# Binder notebook: a helical minibinder on a chalcone isomerase domain protein

## The starting design and how it sits

The target is a chalcone isomerase domain-containing protein from Acidobacteriota; the sequence used may be one domain of it.

Target sequence: MRRWMVFALLLLLSGSSVGAGELAGVTLPDQVTVGGKNLALNGMGVRKKMMIKVYVAGLYLEQRSADPAAIVGSDSTKRVVMHFTTNMATKSKMDDAWREGFEANSPDSFAALADRVSTFIGFFGDMKDGDEIVLTVSPGAGTAAALNGEEKGTITGDDFGDALLKVWLGAHPPSEDLKAGLLGK

The binder is a 68-residue minibinder built mostly from helices.

Starting binder sequence: ETKDEREEREDEKANKKFAKLAGLENIEEFIESLLEYAKGVPNEKTERIRKFLEEHPDEFNKPFRGIL

Backbone model:
């Protein structure tokens, strides 16, 4: 009883100071602080394939926006969170999907990105249910990747950060519903 | 029909075929057994999934691409 009361009180205080979005059983905070900047949860979406929920994604922005071009072209910090909901997202399937997403949405620059894409996908392995990838695009500073709270590295170049965001927000997203969800639709 | 709606219909059609090839009753049973197989749970249904994947590796792997 006393242990539950303390735990519930701490959860209530956390909930009172930070709201949360929830989608498909995944809860993401409404706000995060990145390098002294407050980012708000702009939207969430679910990626399904073969009727399997692969991951829930959240997009965080300094200012809410429903315009993909404005988001990608902004000098603000952006964050994409991917919360995996399956054990079937193997490394080989993820590697192929990353390359396909970069190439489809950034075809003219893909050759210049290819080595950095290879470094980026090397940060990750087989994805398990509950695994979380956090990608932080900071114009002028690069794109930082973390897996389950462990920082994996930073990829230089604003061209890479823009191309990464276009994987979900570009002209050829893997899912229009996922893109719409991230845009707050 | 949106792109996502078309993808869902095509995925449903593929899952119906795969359920039949795996000797399972329906899509729901196929999906449940597939997820159990991925977790390493051994039972009659996951053995059917293992056999299905051994016999039809390209047919299943081809539609289960582009998972981003």
């Amino acid at each position: 009883m006393r242990r539950w009361m303390v735990f519930a009180l701490l959860l209530l205080l956390s909930g009172s100071s930070v709201g949360a979005g929830e989608l498909a059983g995944v809860t993401l905070p409404d706000q995060v602080t990145v390098g002294g900047k407050n980012l708000a949860l702009n939207g969430m979406g679910v990626r399904k394939k073969m009727m399997i929920k692969v991951y829930v994604a959240g997009l965080y922005l300094e200012q809410r926006s429903a315009d993909p071009a404005a988001i990608v072209g902004s000098d603000s910090t952006k964050r994409v969170v991917m919360h995996f909901t399956t054990n079937m997202a193997t490394k080989s399937k993820m590697d192929d999907a990353w390359r396909e997403g970069f190439e489809a949405n950034s075809p003219d620059s893909f050759a210049a990105l290819a080595d950095r894409v290879s470094t980026f996908i090397g940060f990750f392995g087989d994805m398990k249910d509950g695994d979380e990838i956090v990608l932080t695009v900071s114009p002028g500073a690069g794109t930082a990747a973390a897996l389950n709270g462990e920082e994996k590295g930073t990829i230089t170049g604003d061209d890479f950060g823009d191309a990464l965001l276009k994987v979900w927000l570009g002209a050829h997203p893997p899912s229009e519903d996922l893109k719409a969800g991230l845009l707050g639709k | 029909e949106t792109k996502d709606e078309r993808e869902e219909r095509e995925d449903e059609k593929a899952n119906k075929k795969f359920a039949k090839l795996a000797g399972l009753e329906n899509i729901e049973e196929f999906i449940e057994s597939l997820l159990e197989y991925a977790k390493g749970v051994p039972n009659e249904k996951t053995e059917r999934i293992r056999k299905f994947l051994e016999e039809h590796p390209d047919e299943f792997n081809k539609p289960f691409r582009g998972i981003l």

Every structure here is modelled, and every verdict of better or poorer binding is computed from those models, not measured. Whether any of these designs really binds is unknown.

The target's site mixes grease with charge. Met50, Met51 and Met88 sit in loops, Ile52 and Val54 on a strand, and Met94, Ala97 and Trp98 on a helix. Around them lie the basic Arg47, Lys48, Lys49 and Lys93, and the acidic Glu100, Glu176 and Asp177.

The binder's helix 1 brings polar and acidic residues. Glu7 forms salt bridges with target Arg47 and Lys49, Asp11 forms one with Lys49 and hydrogen-bonds to the backbone of Met50, and Asn15 also hydrogen-bonds to that backbone. Helix 2 sets Ile27 on Met51, Leu34 on Met88 and Leu35 on Ile52. The C-terminal tail supplies Phe64, Ile67 and Leu68 to the greasy surface, while Arg65 pairs with Glu100. This design is the first baseline.

## Helix 1 and the C-terminal tail

Trial 1 makes E7W + R65Y, one swap on helix 1 and one in the tail. The pair is a far poorer predicted binder, so the baseline stays. Glu7 had its salt bridges with target Arg47 and Lys49, and Arg65 its salt bridge with Glu100. The model places neither new side chain reliably. A likely reason is charge: neither Trp nor Tyr can replace a salt bridge.

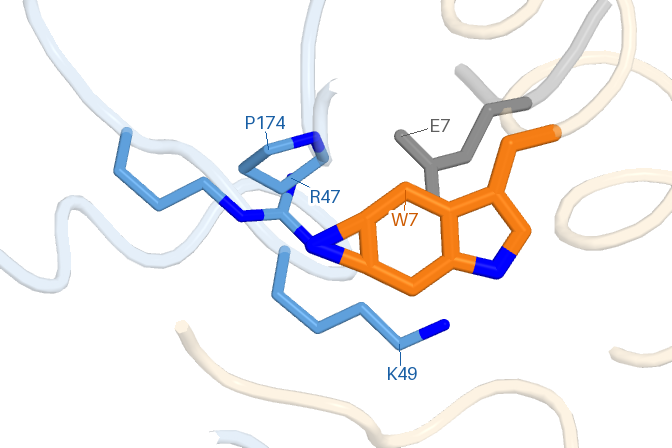
Close-up of E7W, with target residues Arg47, Lys49 and Pro174; the old side chain is gray, the new one orange and the target blue. Here and below, any dashes link polar atoms that lie close in one sampled model; the description keeps to bonds found in a majority of the models.

Trial 2 makes D11L + G66H. Together they are predicted to impair binding by a large margin, and the baseline is unchanged. Asp11 held Lys49 through a salt bridge and the Met50 backbone through a hydrogen bond; Gly66 offered its own backbone to Arg47. No dependable placement emerges for Leu11 or His66. Leu can form neither of Asp11's polar contacts, which probably contributes, though the two swaps are not separated.

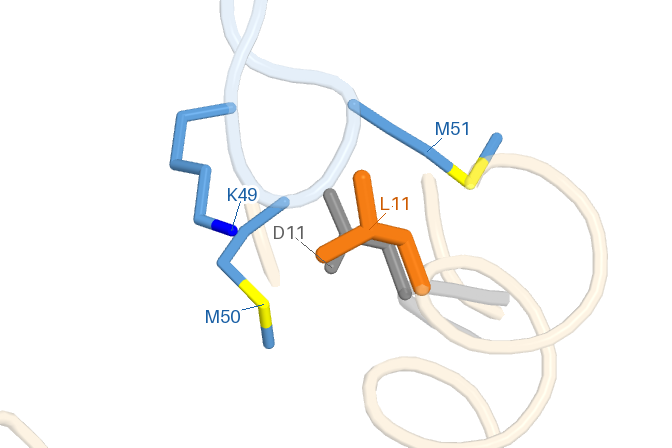
Close-up of D11L laid onto the earlier design's pose, with target residues Lys49, Met50 and Met51.

Trial 3 makes K3S + F64L. This variant is a far poorer predicted binder, and the baseline carries on. Lys3 hydrogen-bonded to the backbone of target Pro173, while Phe64 packed across Lys49, Met50, Ile52, Met88 and Lys93. The modelled position of both replacements is uncertain. Leu is smaller than Phe and not aromatic, so it may cover less of that broad patch.

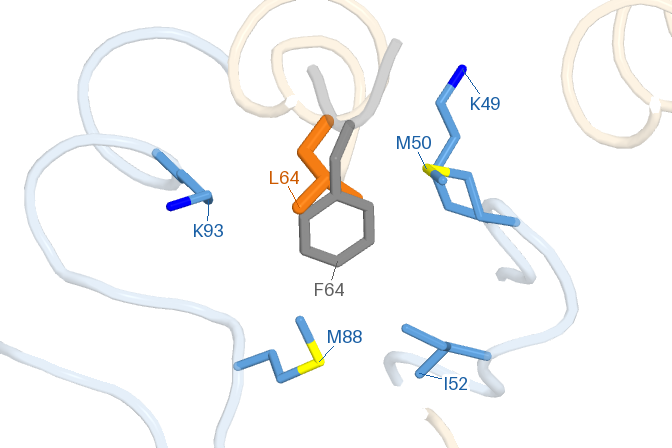
Close-up of F64L, with target residues Lys49, Met50, Ile52, Met88 and Lys93.

Trial 4 makes D11T + L68I. Binding is predicted to be much impaired, and the baseline holds. Besides Asp11's contacts with Lys49 and Met50, the swaps touch Leu68, which packs on Tyr55, Met94, Ala97 and Trp98 and makes a backbone hydrogen bond to Tyr55. Neither new residue settles into a trustworthy position. Thr can hydrogen-bond but has no charge for Lys49, a plausible part of the loss.

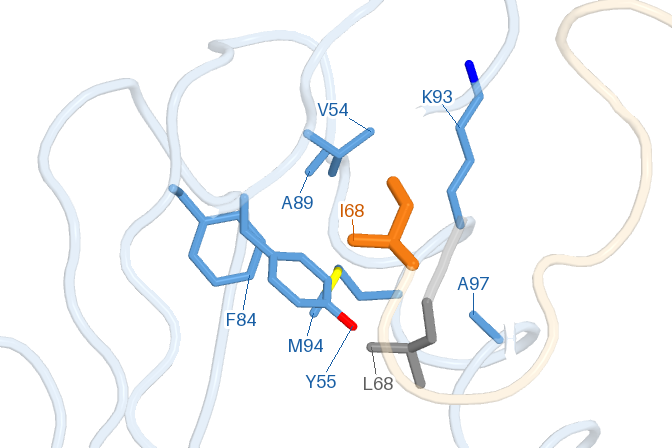
Close-up of L68I, with target residues Val54, Tyr55, Phe84, Ala89, Lys93, Met94 and Ala97.

Trial 5 makes D11Y + L68I, keeping the tail swap and changing its partner. It too is a far poorer predicted binder, and the baseline remains. The same contacts are at stake, and again the model is unsure where the new side chains go. Tyr, like Thr, lacks the negative charge that Asp11 offers Lys49. Since L68I appears in both trials, its own share of the damage stays unknown.

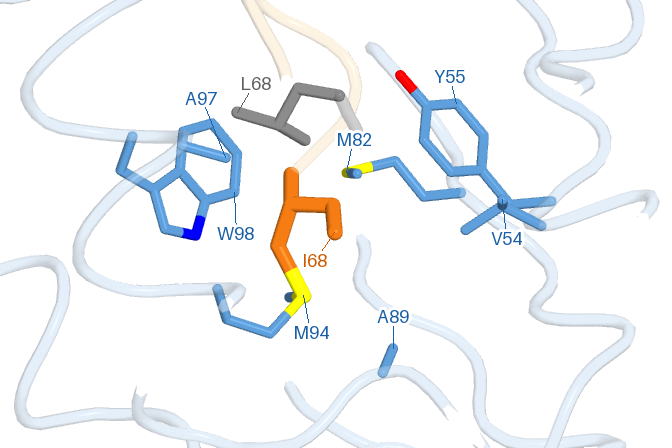
Close-up of L68I, with target residues Val54, Tyr55, Met82, Ala89, Met94, Ala97 and Trp98.

## Helix 2 against the methionine loop

Trial 6 makes I27P + I31V. The pair is a far better predicted binder and becomes the new baseline. Pro27 keeps the packing on target Met51 that Ile27 had. Ile31 made only marginal contact with Met50, whereas Val31 packs on Met51. On helix 1, Glu8 gains a salt bridge with Lys48, Glu12 now packs on Met51 and Asn15 on Met50. The gain may come from fuller cover of the two methionines, but the trial cannot say which swap matters more.

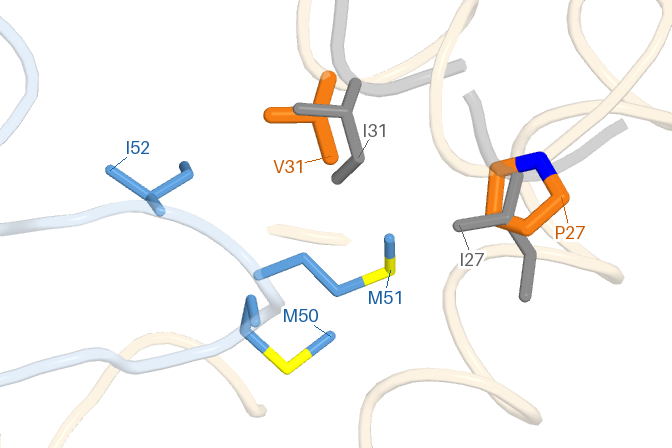
Close-up of I31V and I27P, with target residues Met50, Met51 and Ile52.

## Helix 1 beside Met50 and Met51

Trial 7 makes N15T + G66F. This is a far poorer predicted binder than the baseline, which stays. Asn15 hydrogen-bonded to the Met50 backbone and packed on Met50 and Met51; Thr15 keeps only the packing on Met50. Phe66 retains Gly66's backbone hydrogen bond to Arg47 and adds packing on Glu100. Elsewhere, Ile67 gains a backbone hydrogen bond to Arg47, but Asp4 loses its hydrogen bond to Ser175, Glu8 its salt bridge with Lys48 and Glu12 its packing on Met51. One likely cost is setting a greasy ring against the charged Glu100.

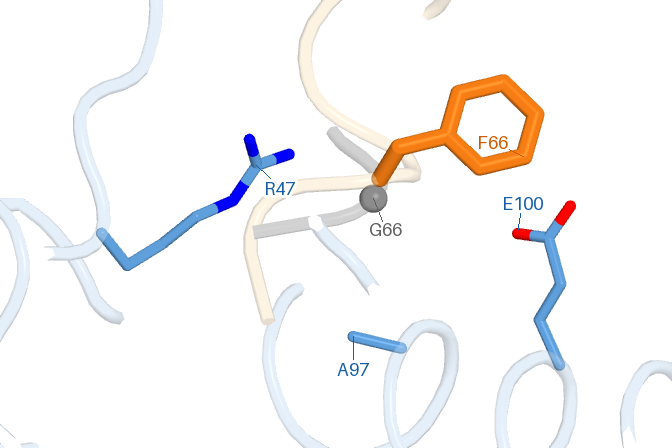
Close-up of G66F, with target residues Arg47, Ala97 and Glu100.

Trial 8 makes D11S alone. The swap is predicted to impair binding, plainly though less drastically, and the baseline is kept. Ser11 still hydrogen-bonds to the Met50 backbone and packs on Met50, but the salt bridge with Lys49 is gone. Arg65 gains a backbone hydrogen bond to Lys49, while Glu8 loses Lys48, Glu12 loses Met51 and Asn15 no longer packs on Met50. With no second swap to share the blame, the missing negative charge is a reasonable explanation.

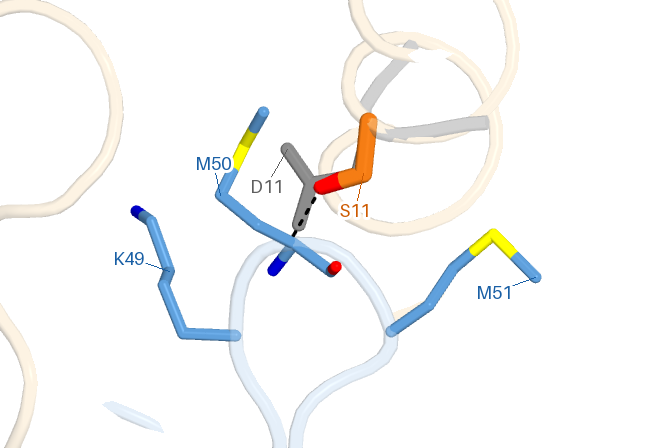
Close-up of D11S, with target residues Lys49, Met50 and Met51.

Trial 9 makes N15S + E28Q. Together they give a far poorer predicted binder, and the baseline stands. Ser15 loses the hydrogen bond to the Met50 backbone and hardly meets Met50 or Met51. Gln28 makes only slight contact with Met51, on which Glu28 packed. Ala14 now packs on Met50 and Pro63 makes a backbone hydrogen bond to Lys49, yet Glu8, Glu12 and Phe60 lose contacts with Lys48, Met51 and Met50. Ser is shorter than Asn, which may explain its poor reach.

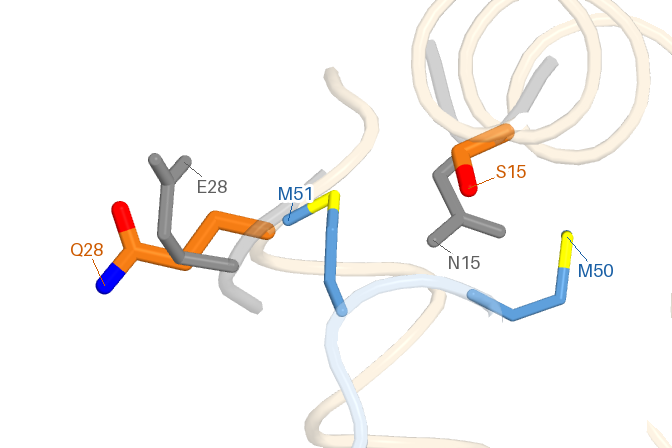
Close-up of N15S and E28Q, with target residues Met50 and Met51.

## Helix 2 at Met88

Trial 10 makes L34I alone. This small change is a far poorer predicted binder, and the baseline does not move. Both Leu34 and Ile34 pack on target Met88, and Ala38 even adds packing there. The contacts do not explain the size of the drop.

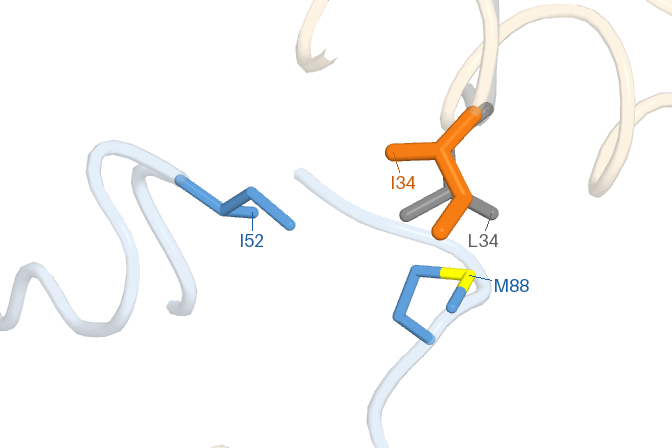
Close-up of L34I, with target residues Ile52 and Met88.

## Position 12 and the last helix

Trial 11 makes E12D + F64L. The combination is predicted to impair binding severely, leaving the baseline in place. Glu12 packed on Met51; Asp12 has no lasting contact with the target. Phe64 covered Lys49, Met50, Ile52, Val54, Met88 and Lys93, but Leu64 reaches only Met50 and Lys93. Backbone hydrogen bonds from Pro63 to Lys49 and Ile67 to Arg47 appear, while Asp4 loses packing on Asp177, Glu8 its salt bridge with Lys48 and Asn15 its packing on Met51. Both new side chains are smaller, which fits the shrunken contact.

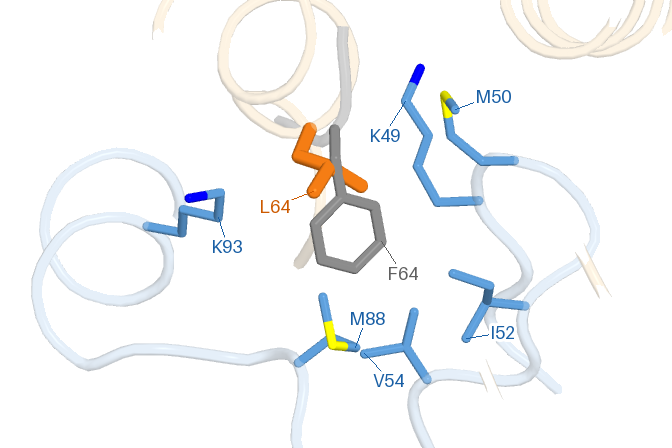
Close-up of F64L, with target residues Lys49, Met50, Ile52, Val54, Met88 and Lys93.

Trial 12 makes E12R alone. It is a better predicted binder and becomes the new baseline. Arg12 packs on Met51, just as Glu12 did, and no other contact is seen to change. The listed contacts therefore leave the improvement unexplained.

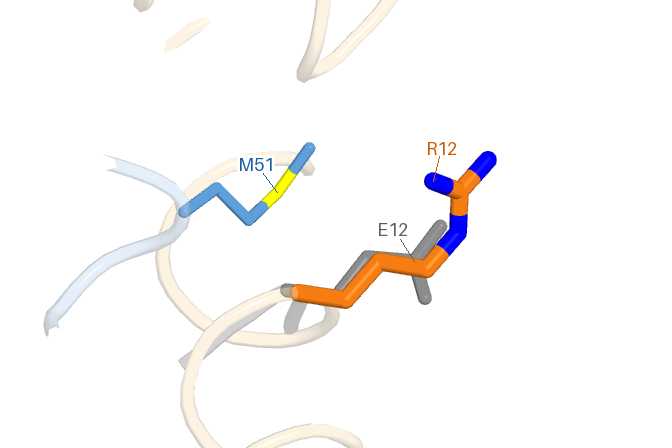
Close-up of E12R, with target residue Met51.

Trial 13 makes N61A + P63Q on helix 4. The pair is predicted to improve binding and is carried forward as the baseline. Ala61 keeps the backbone hydrogen bond to Lys93 that Asn61 made, and Gln63 packs on Met50 as Pro63 did. The one visible gain is nearby, where Phe64 now also packs on Val54. That extra greasy contact may help, but neither swap can be credited alone.

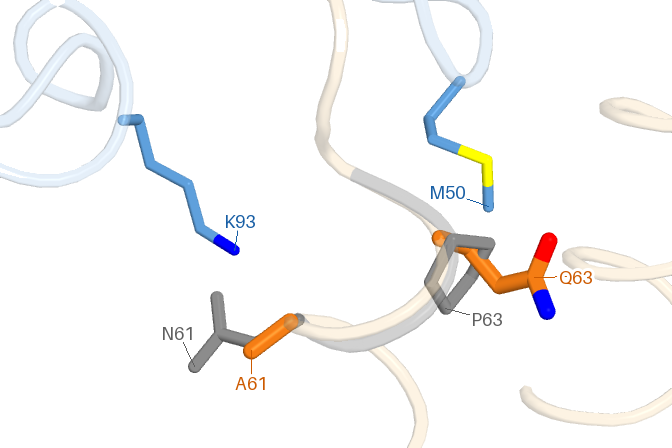
Close-up of P63Q and N61A, with target residues Met50 and Lys93.

## The C-terminal tail on the greasy patch

Trial 14 makes F64Q + L68Y. This is a far poorer predicted binder, and the baseline stays put. Gln64 hydrogen-bonds to Lys93 and packs on it, but gives up Phe64's packing on Lys49, Met50, Ile52, Val54 and Met88. Tyr68 shifts to Val54, Ala89, Lys93, Met94 and Ala97, with hydrogen bonds to Arg47 and Met88, and leaves Tyr55 and Trp98. Ala61 also loses its backbone hydrogen bond to Lys93, and Asp4 trades its Ser175 hydrogen bond and Asp177 packing for a hydrogen bond to the Asp177 backbone. A polar Gln is probably a poor substitute for Phe on so greasy a surface.

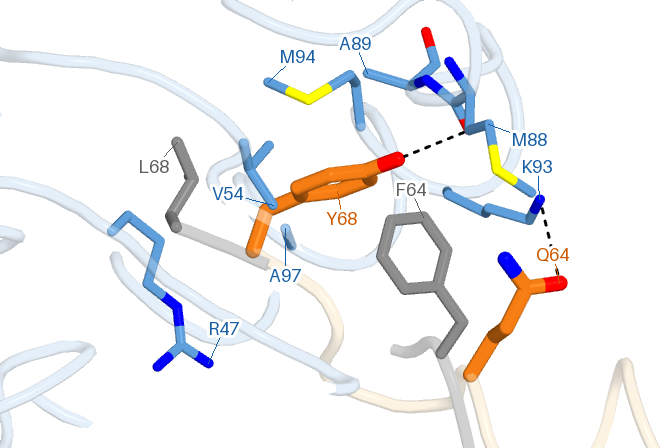
Close-up of L68Y and F64Q, with target residues Arg47, Val54, Met88, Ala89, Lys93, Met94 and Ala97.

Trial 15 makes F64V + I67V. Binding is again predicted to be far poorer, so the baseline is retained. Val64 packs only on Met50 and Lys93. Val67 keeps Lys49, Val54 and Lys93 and gains a backbone hydrogen bond to Arg47, but loses Ala89 and Met94. Ala38 gains packing on Met88, while Glu7 loses its packing on Lys49 and Ala61 its hydrogen bond to Lys93. Asp4 exchanges Ser175 for the Asp177 backbone. Both Val side chains are smaller than those they replace, which likely leaves the patch less covered.

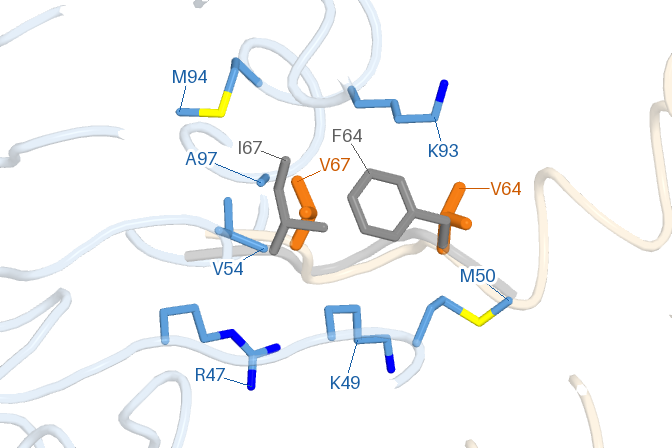
Close-up of I67V and F64V, with target residues Arg47, Lys49, Met50, Val54, Lys93, Met94 and Ala97.

## The final design and what this target wants

The best design is the baseline set in trial 13. It carries I27P + I31V + E12R + N61A + P63Q and is a far better predicted binder than the starting design.

Final binder sequence: ETKDEREEREDRKANKKFAKLAGLENPEEFVESLLEYAKGVPNEKTERIRKFLEEHPDEFAKQFRGIL

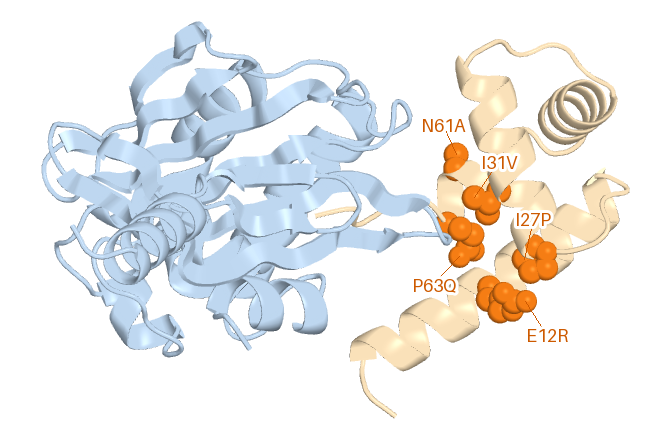
The whole final complex, with the target pale blue, the binder pale orange and the side chains that differ from the start shown as orange spheres.

The predictions favor an acidic residue at binder position 11, facing target Lys49 and the Met50 backbone. Ser alone is poorer there, and Leu, Thr and Tyr fail in pairs. Glu7 and Arg65 look worth keeping for their salt bridges, though they were only swapped together. Asn15 suits the Met50 backbone; Thr and Ser both fare badly, each with a partner.

Against Met51, Arg12 is favored over Glu12, and the Pro27 and Val31 pair over two Ile residues. At Met88, Leu34 should stay, since Ile alone is much poorer for reasons the contacts do not show. Ala61 and Gln63 are favored as a pair.

In the tail, position 64 appears to want a large aromatic side chain: Leu, Gln and Val all lose contacts or a reliable placement, always alongside another swap. Leu68 and Ile67 are best left as they are, with the same doubt. Gly66 contacts Arg47 through its backbone, and neither His nor Phe fares well there in company. What to avoid, then, is uncharged residues at position 11 and small or polar ones at position 64.